Client: The target is GDP-mannose pyrophosphatase from Vibrionaceae.

Target sequence: MNKPKQLFAWKRFSLEEGEHILPNGLVTKHITLEHPGAVLILPVADDGKLVMIRQYRPSIRQWIYEFPAGTLEAHESPRVCAERELAEEAQLRAEEWHAIGESLPAPGFCNETQHLFVARQLHPCSAEMDADEIIEVVHFSVNEVQRMIANDVIQDSKTIVAFCRAQLLGLIT

Starting minibinder: SRRAELAFAWAGVAEWFGQEFAKDNRKKSPAEAEENRKLLKKLFDVIYDRFGKGDDDETKAFRKELAELKEKFLG

Consultant: All structures and outcomes here are computed predictions, untested by experiment.

Client: Does the binder attach better with the mutations W10F, R50Y, K53G and E65A?

Consultant: No, it is predicted to attach about as before, so the start remains the baseline. Binder Phe10 keeps the tryptophan's contacts with target Leu15, Ile31 and Phe109, trading Leu33 for Thr32, so a smaller ring seems tolerable on this hydrophobic patch. Binder Tyr50 replaces a salt bridge to target Glu17 with a hydrogen bond. Positions 53 and 65 make no lasting contact.

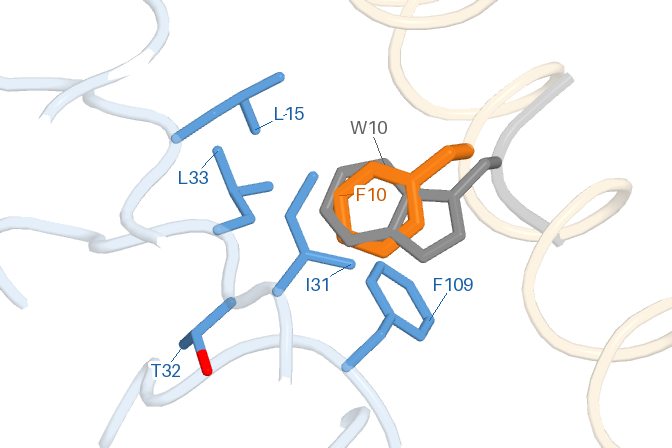
W10F is shown with the old side chain gray, the new one orange, and target Leu15, Ile31, Thr32, Leu33 and Phe109 blue. The close-ups each come from a single predicted structure, whose polar contacts are dashed; the text follows the consensus of the predictions, so the two can differ.

Client: Tag the mutant with F17Y, F21S, D24G and R50V as better, worse or tie.

Consultant: Worse, by a large predicted margin, with no reliable bound structure. In the baseline, binder Phe17 and Phe21 lie against target Phe8 and Trp10, while Asp24 and Arg50 pair with target Lys11 and Glu17. Aromatic packing and salt bridges are altered together, so no single mutation takes the blame.

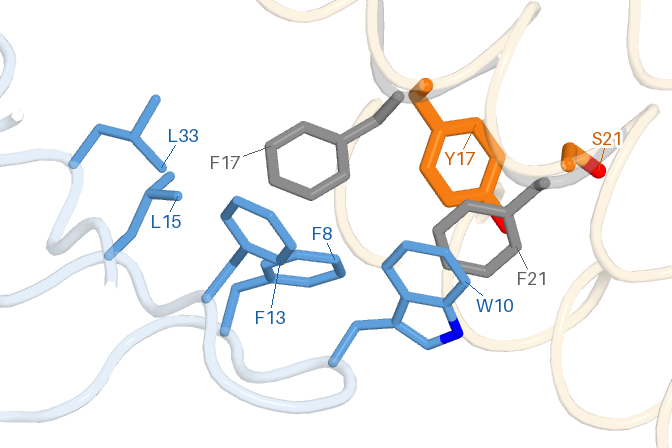
F17Y and F21S are laid onto the earlier pose beside target Phe8, Trp10, Phe13 and Leu33.

Client: Will the target be bound less tightly after F17A and F21N?

Consultant: Yes, far less tightly in the prediction, which cannot place the binder with confidence. Binder Phe17 normally meets target Phe8, Trp10, Phe13 and Leu33, and Phe21 shares the first two. A tiny alanine and a polar asparagine probably cannot cover that largely aromatic surface.

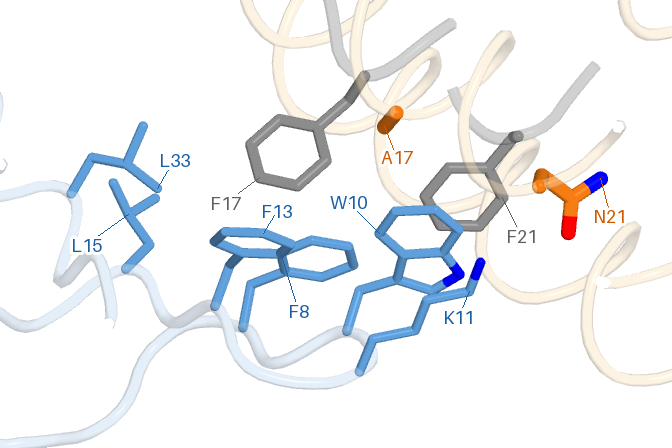
F17A and F21N appear near target Phe8, Trp10, Phe13 and Leu33.

Client: After W16V and K42L, how well does the binder bind?

Consultant: Probably far less well, and no dependable complex is predicted. Binder Trp16 rests on target Phe13 in the baseline, whereas Lys42 only grazes target Leu7. Losing the large ring is a plausible cause, though neither mutation is isolated.

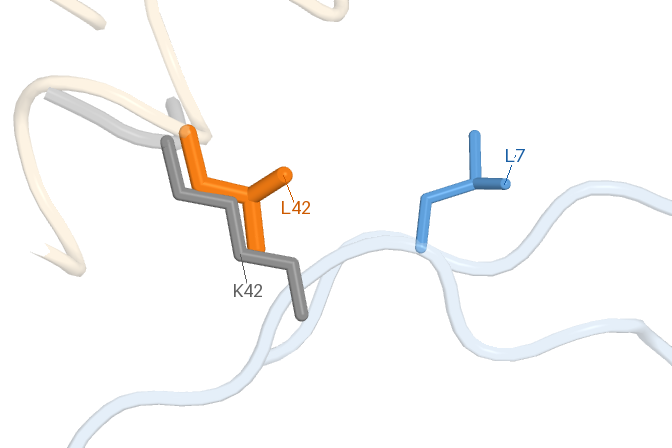
K42L is shown beside target Leu7.

Client: For N36F, which way does binding move, if at all?

Consultant: Sharply downward, as modelled, with the binder's placement left uncertain. Binder Asn36, on helix 2, just brushes target Trp10. A bulky ring may not fit there, but so light a contact does not explain so large a loss.

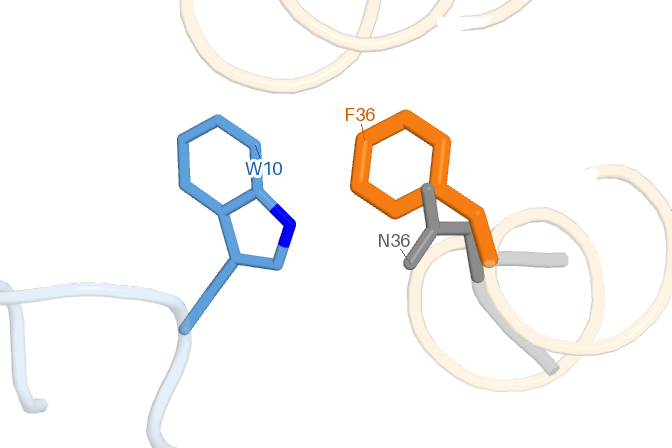
N36F is shown beside target Trp10.

Client: Does D24E make the binder attach better?

Consultant: No, predicted attachment is about the same, and Asp24 stays. Either acid lies against target Trp10 and forms a salt bridge with target Lys11, suggesting that the site tolerates the extra length. Binder Leu39 also gains contact with target Phe8 and Trp10, without evident benefit.

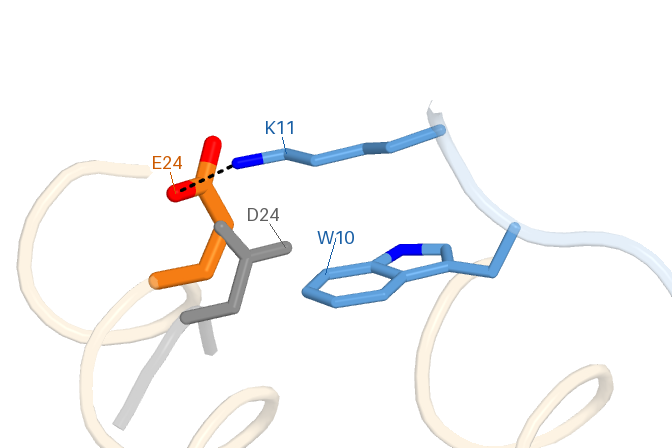
D24E appears with target Trp10 and Lys11.

Client: Is the R3H mutant better, worse or a tie?

Consultant: Better in the prediction, and it becomes the baseline. Neither arginine nor histidine at this spot early in helix 1 holds a contact with the target. Binder Gln19 now packs against target Ser59, but the contacts offer no direct explanation for the gain.

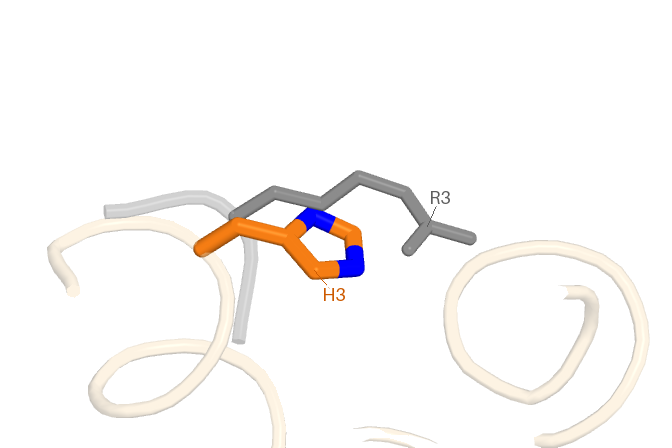
R3H is shown with no target residue close enough to draw.

Client: Will the target be held less tightly after E5F, Q19N, P30D and L39K?

Consultant: Yes, the computed hold is much weaker. Binder positions 5 and 30 have no steady contact before or after. The shorter Asn19 hardly reaches target Ser59, and binder Lys39 only skims target Phe8 and Trp10, where leucine packs. A charged side chain probably suits those rings poorly, although the mutations may share responsibility.

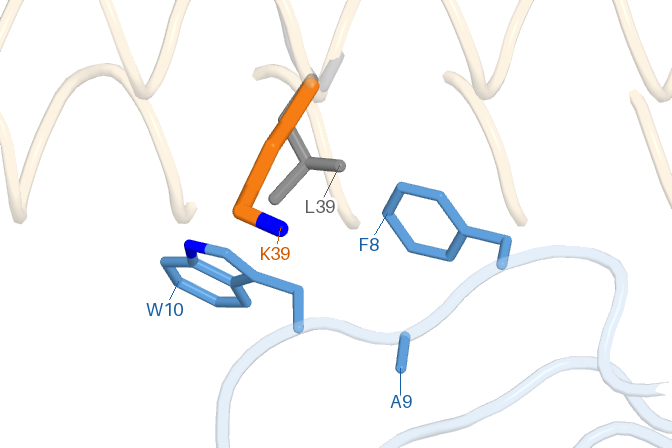
L39K appears with target Phe8, Ala9 and Trp10.

Client: How well does the mutant with V13I and R26L bind?

Consultant: Probably much less well, as the prediction yields no trustworthy arrangement. In the baseline, binder Val13 sits against target Leu33 and Phe109, and binder Arg26 forms a salt bridge with target Asp132. Added bulk, lost charge or both could be responsible.

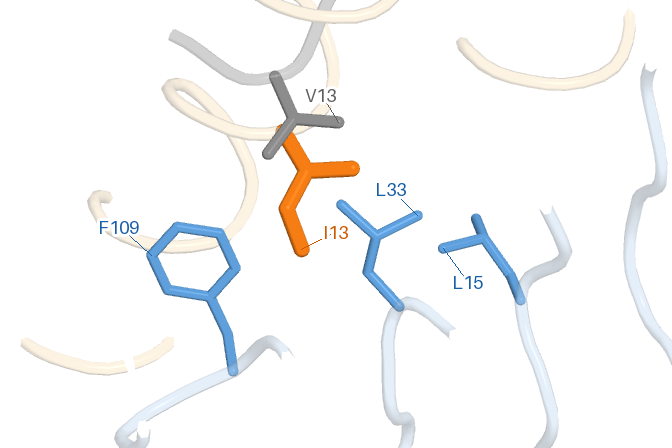
V13I is shown among target Leu15, Leu33 and Phe109.

Client: For V13I alone, what is the direction of any change?

Consultant: Downward: predicted binding deteriorates greatly. Ile13 keeps target Phe109 but loses Leu33. Binder Trp10 also leaves target Phe109, and binder Arg26 loses its salt bridge. One extra carbon seems enough to unsettle the surrounding fit.

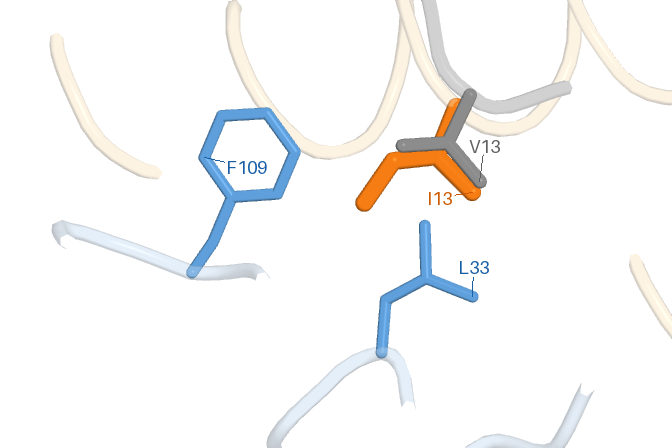
V13I appears with target Leu33 and Phe109.

Client: Does the binder attach better after Q19N and K23A?

Consultant: No, it is expected to attach less well. Asn19 retains only a faint touch on target Ser59, and Ala23 gives up the lysine's packing against target Asp132. Both side chains are shorter, which may loosen helix 1 from these target loops.

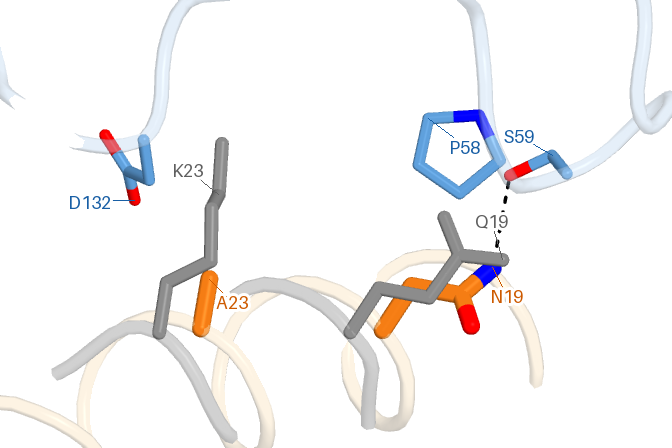
Q19N and K23A are shown with target Pro58, Ser59 and Asp132.

Client: Better, worse or tie for K23R with L39R?

Consultant: Far worse, by prediction. Binder Arg23 adds a salt bridge to target Asp132, but Arg39 keeps only target Trp10 and loses Phe8, while binder Phe51 comes off target Ile31. As with lysine, charge at position 39 is a suspect, and the new salt bridge does not rescue the mutant.

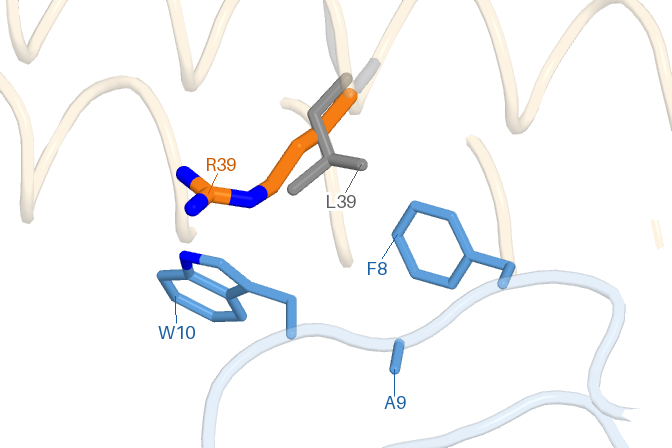
L39R appears with target Phe8, Ala9 and Trp10.

Client: Will F17I and R50Y leave the target less tightly bound?

Consultant: Yes, far less tightly as modelled, with no convincing binding mode. Tyr50 cannot make arginine's salt bridge to target Glu17, but it also appears in an earlier tie. Suspicion therefore falls more on binder Ile17, which lacks a flat ring to set against the target's aromatic cluster.

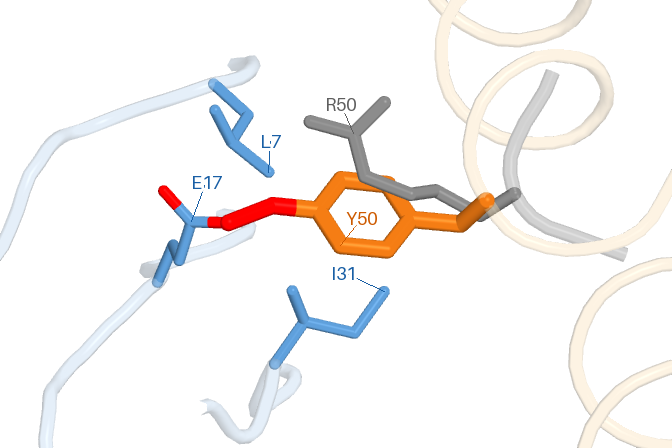
R50Y is shown near target Leu7, Glu17 and Ile31.

Client: With only Q19N, how well does the binder bind?

Consultant: Probably less well, according to the prediction. Asparagine keeps the amide but is one carbon shorter, and packing against target Ser59 dwindles to a graze. Reach appears to matter in this baseline.

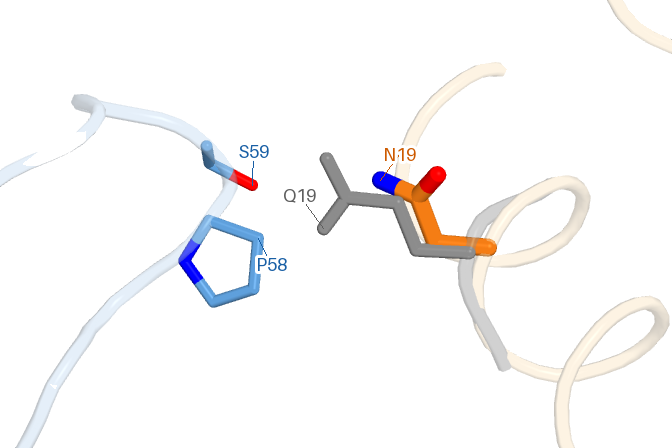
Q19N appears beside target Pro58 and Ser59.

Client: Which way does binding go with W10F, Q19N, F21M and K23A?

Consultant: Upward: predicted binding improves, and all four join R3H in the baseline. Binder Phe10 holds target Leu15, Ile31 and Phe109 but drops Leu33. Met21 keeps target Trp10 but not Phe8, while Asn19 and Ala23 merely brush target Ser59 and Asp132, respectively. Binder Asn36 gains a hydrogen bond to target Trp10, perhaps accommodated by the flexible methionine. Since Q19N and K23A hurt as a pair, W10F, F21M or both apparently offset or alter their effect.

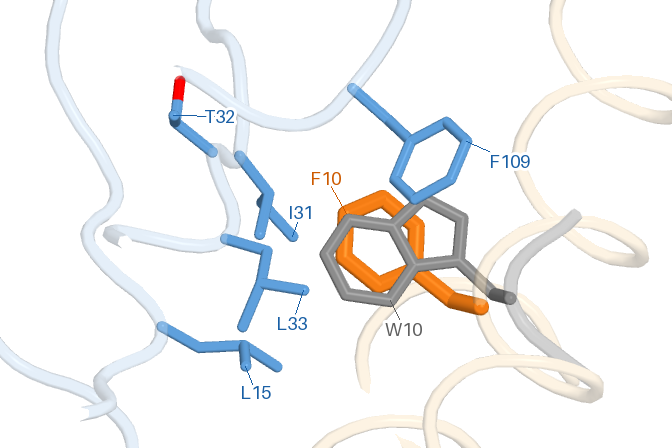
W10F is shown with target Leu15, Ile31, Thr32, Leu33 and Phe109.

Client: Is attachment better after F17Y, M21V, L39Y and L43V?

Consultant: No, it is predicted to be far poorer, and the complex cannot be modelled reliably. All four binder positions border target Phe8 or Trp10, and Leu43 also meets target Leu15. Two side chains grow and gain hydroxyls while two shrink, which plausibly spoils the fit around those rings.

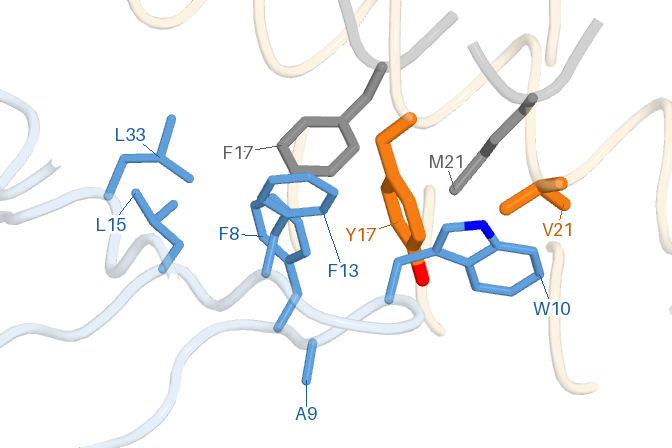
F17Y and M21V appear near target Phe8, Trp10, Phe13 and Leu33.

Client: How would you tag V13I on this baseline: better, worse or tie?

Consultant: Worse, as computed. Ile13 touches target Leu33 and Phe109 just as valine does, so the contacts do not explain the drop. Still, valine wins in both backgrounds, which suggests limited room.

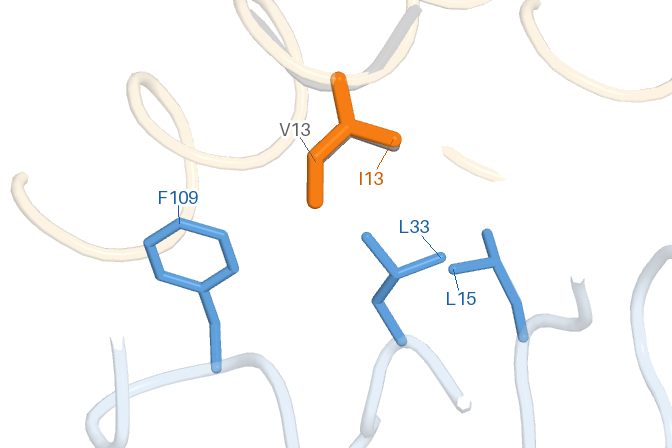
V13I is shown beside target Leu15, Leu33 and Phe109.

Client: Will the target be bound less tightly after R26L and F51L?

Consultant: No, more tightly in the prediction, making this the baseline. Binder Leu26 trades the salt bridge with target Asp132 for packing against Pro58, a suitably nonpolar partner. Leu51 gives up phenylalanine's contact with target Ile31. The binder also shifts: its Ala9, Phe10 and Val13 gain target Ile31, Leu7 and Leu15, respectively, while its Ala9 and Phe10 leave target Phe109 and its Leu43 leaves target Leu15. The gain may come from this repositioning, and neither mutation can be credited alone.

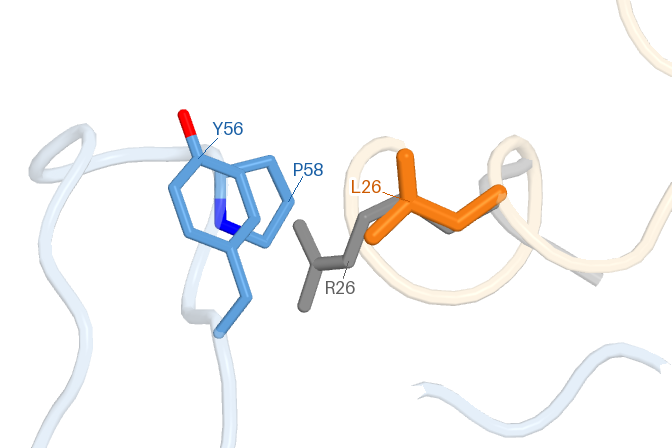
R26L appears near target Tyr56 and Pro58, with the old binder laid onto the new pose.

Client: Which design is best overall?

Consultant: That mutant, carrying R3H, W10F, Q19N, F21M, K23A, R26L and F51L. It is predicted to bind far better than the start, with a confidently modelled interface.

Final sequence: SRHAELAFAFAGVAEWFGNEMAADNLKKSPAEAEENRKLLKKLFDVIYDRLGKGDDDETKAFRKELAELKEKFLG

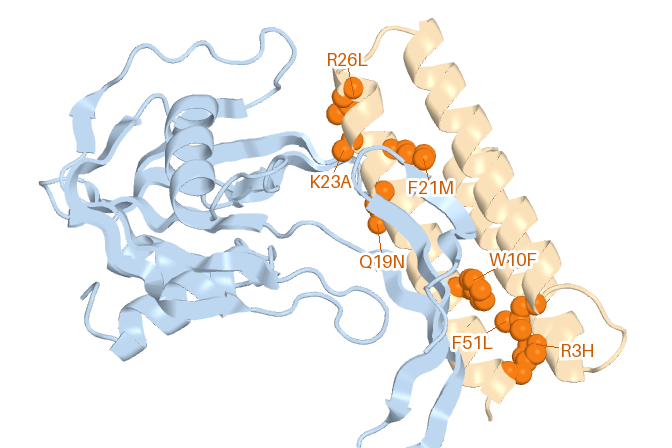
The final complex shows the target in pale blue, the binder in pale orange, and side chains that differ from the start as orange spheres.

Client: What does this target want from a binder?

Consultant: The predictions favor a hydrophobic face on helix 1, laid across the target's strands. Binder Phe10 covers target Leu7, Leu15 and Ile31, and compact Val13 meets target Leu15 and Phe109. Aromatic Trp16 and Phe17 share target Phe13 and Leu33, while Phe17 and Met21 cover target Phe8 and Trp10, helped at Phe8 by binder Leu43.

Around that core, the favored design sets nonpolar Ala22, Ala23 and Leu26 against target Pro58. It pairs an acid at position 24 with target Lys11, Lys27 with target Glu133, and Arg50 with target Glu17. Its Asn19 and Asn36 form hydrogen bonds to target Ser59 and Trp10, respectively.

The predictions disfavor isoleucine at binder position 13 and phenylalanine at 36. Less certainly, because the evidence comes from combined mutations, they also disfavor replacing Phe17, shrinking Trp16 or putting a positive charge at 39.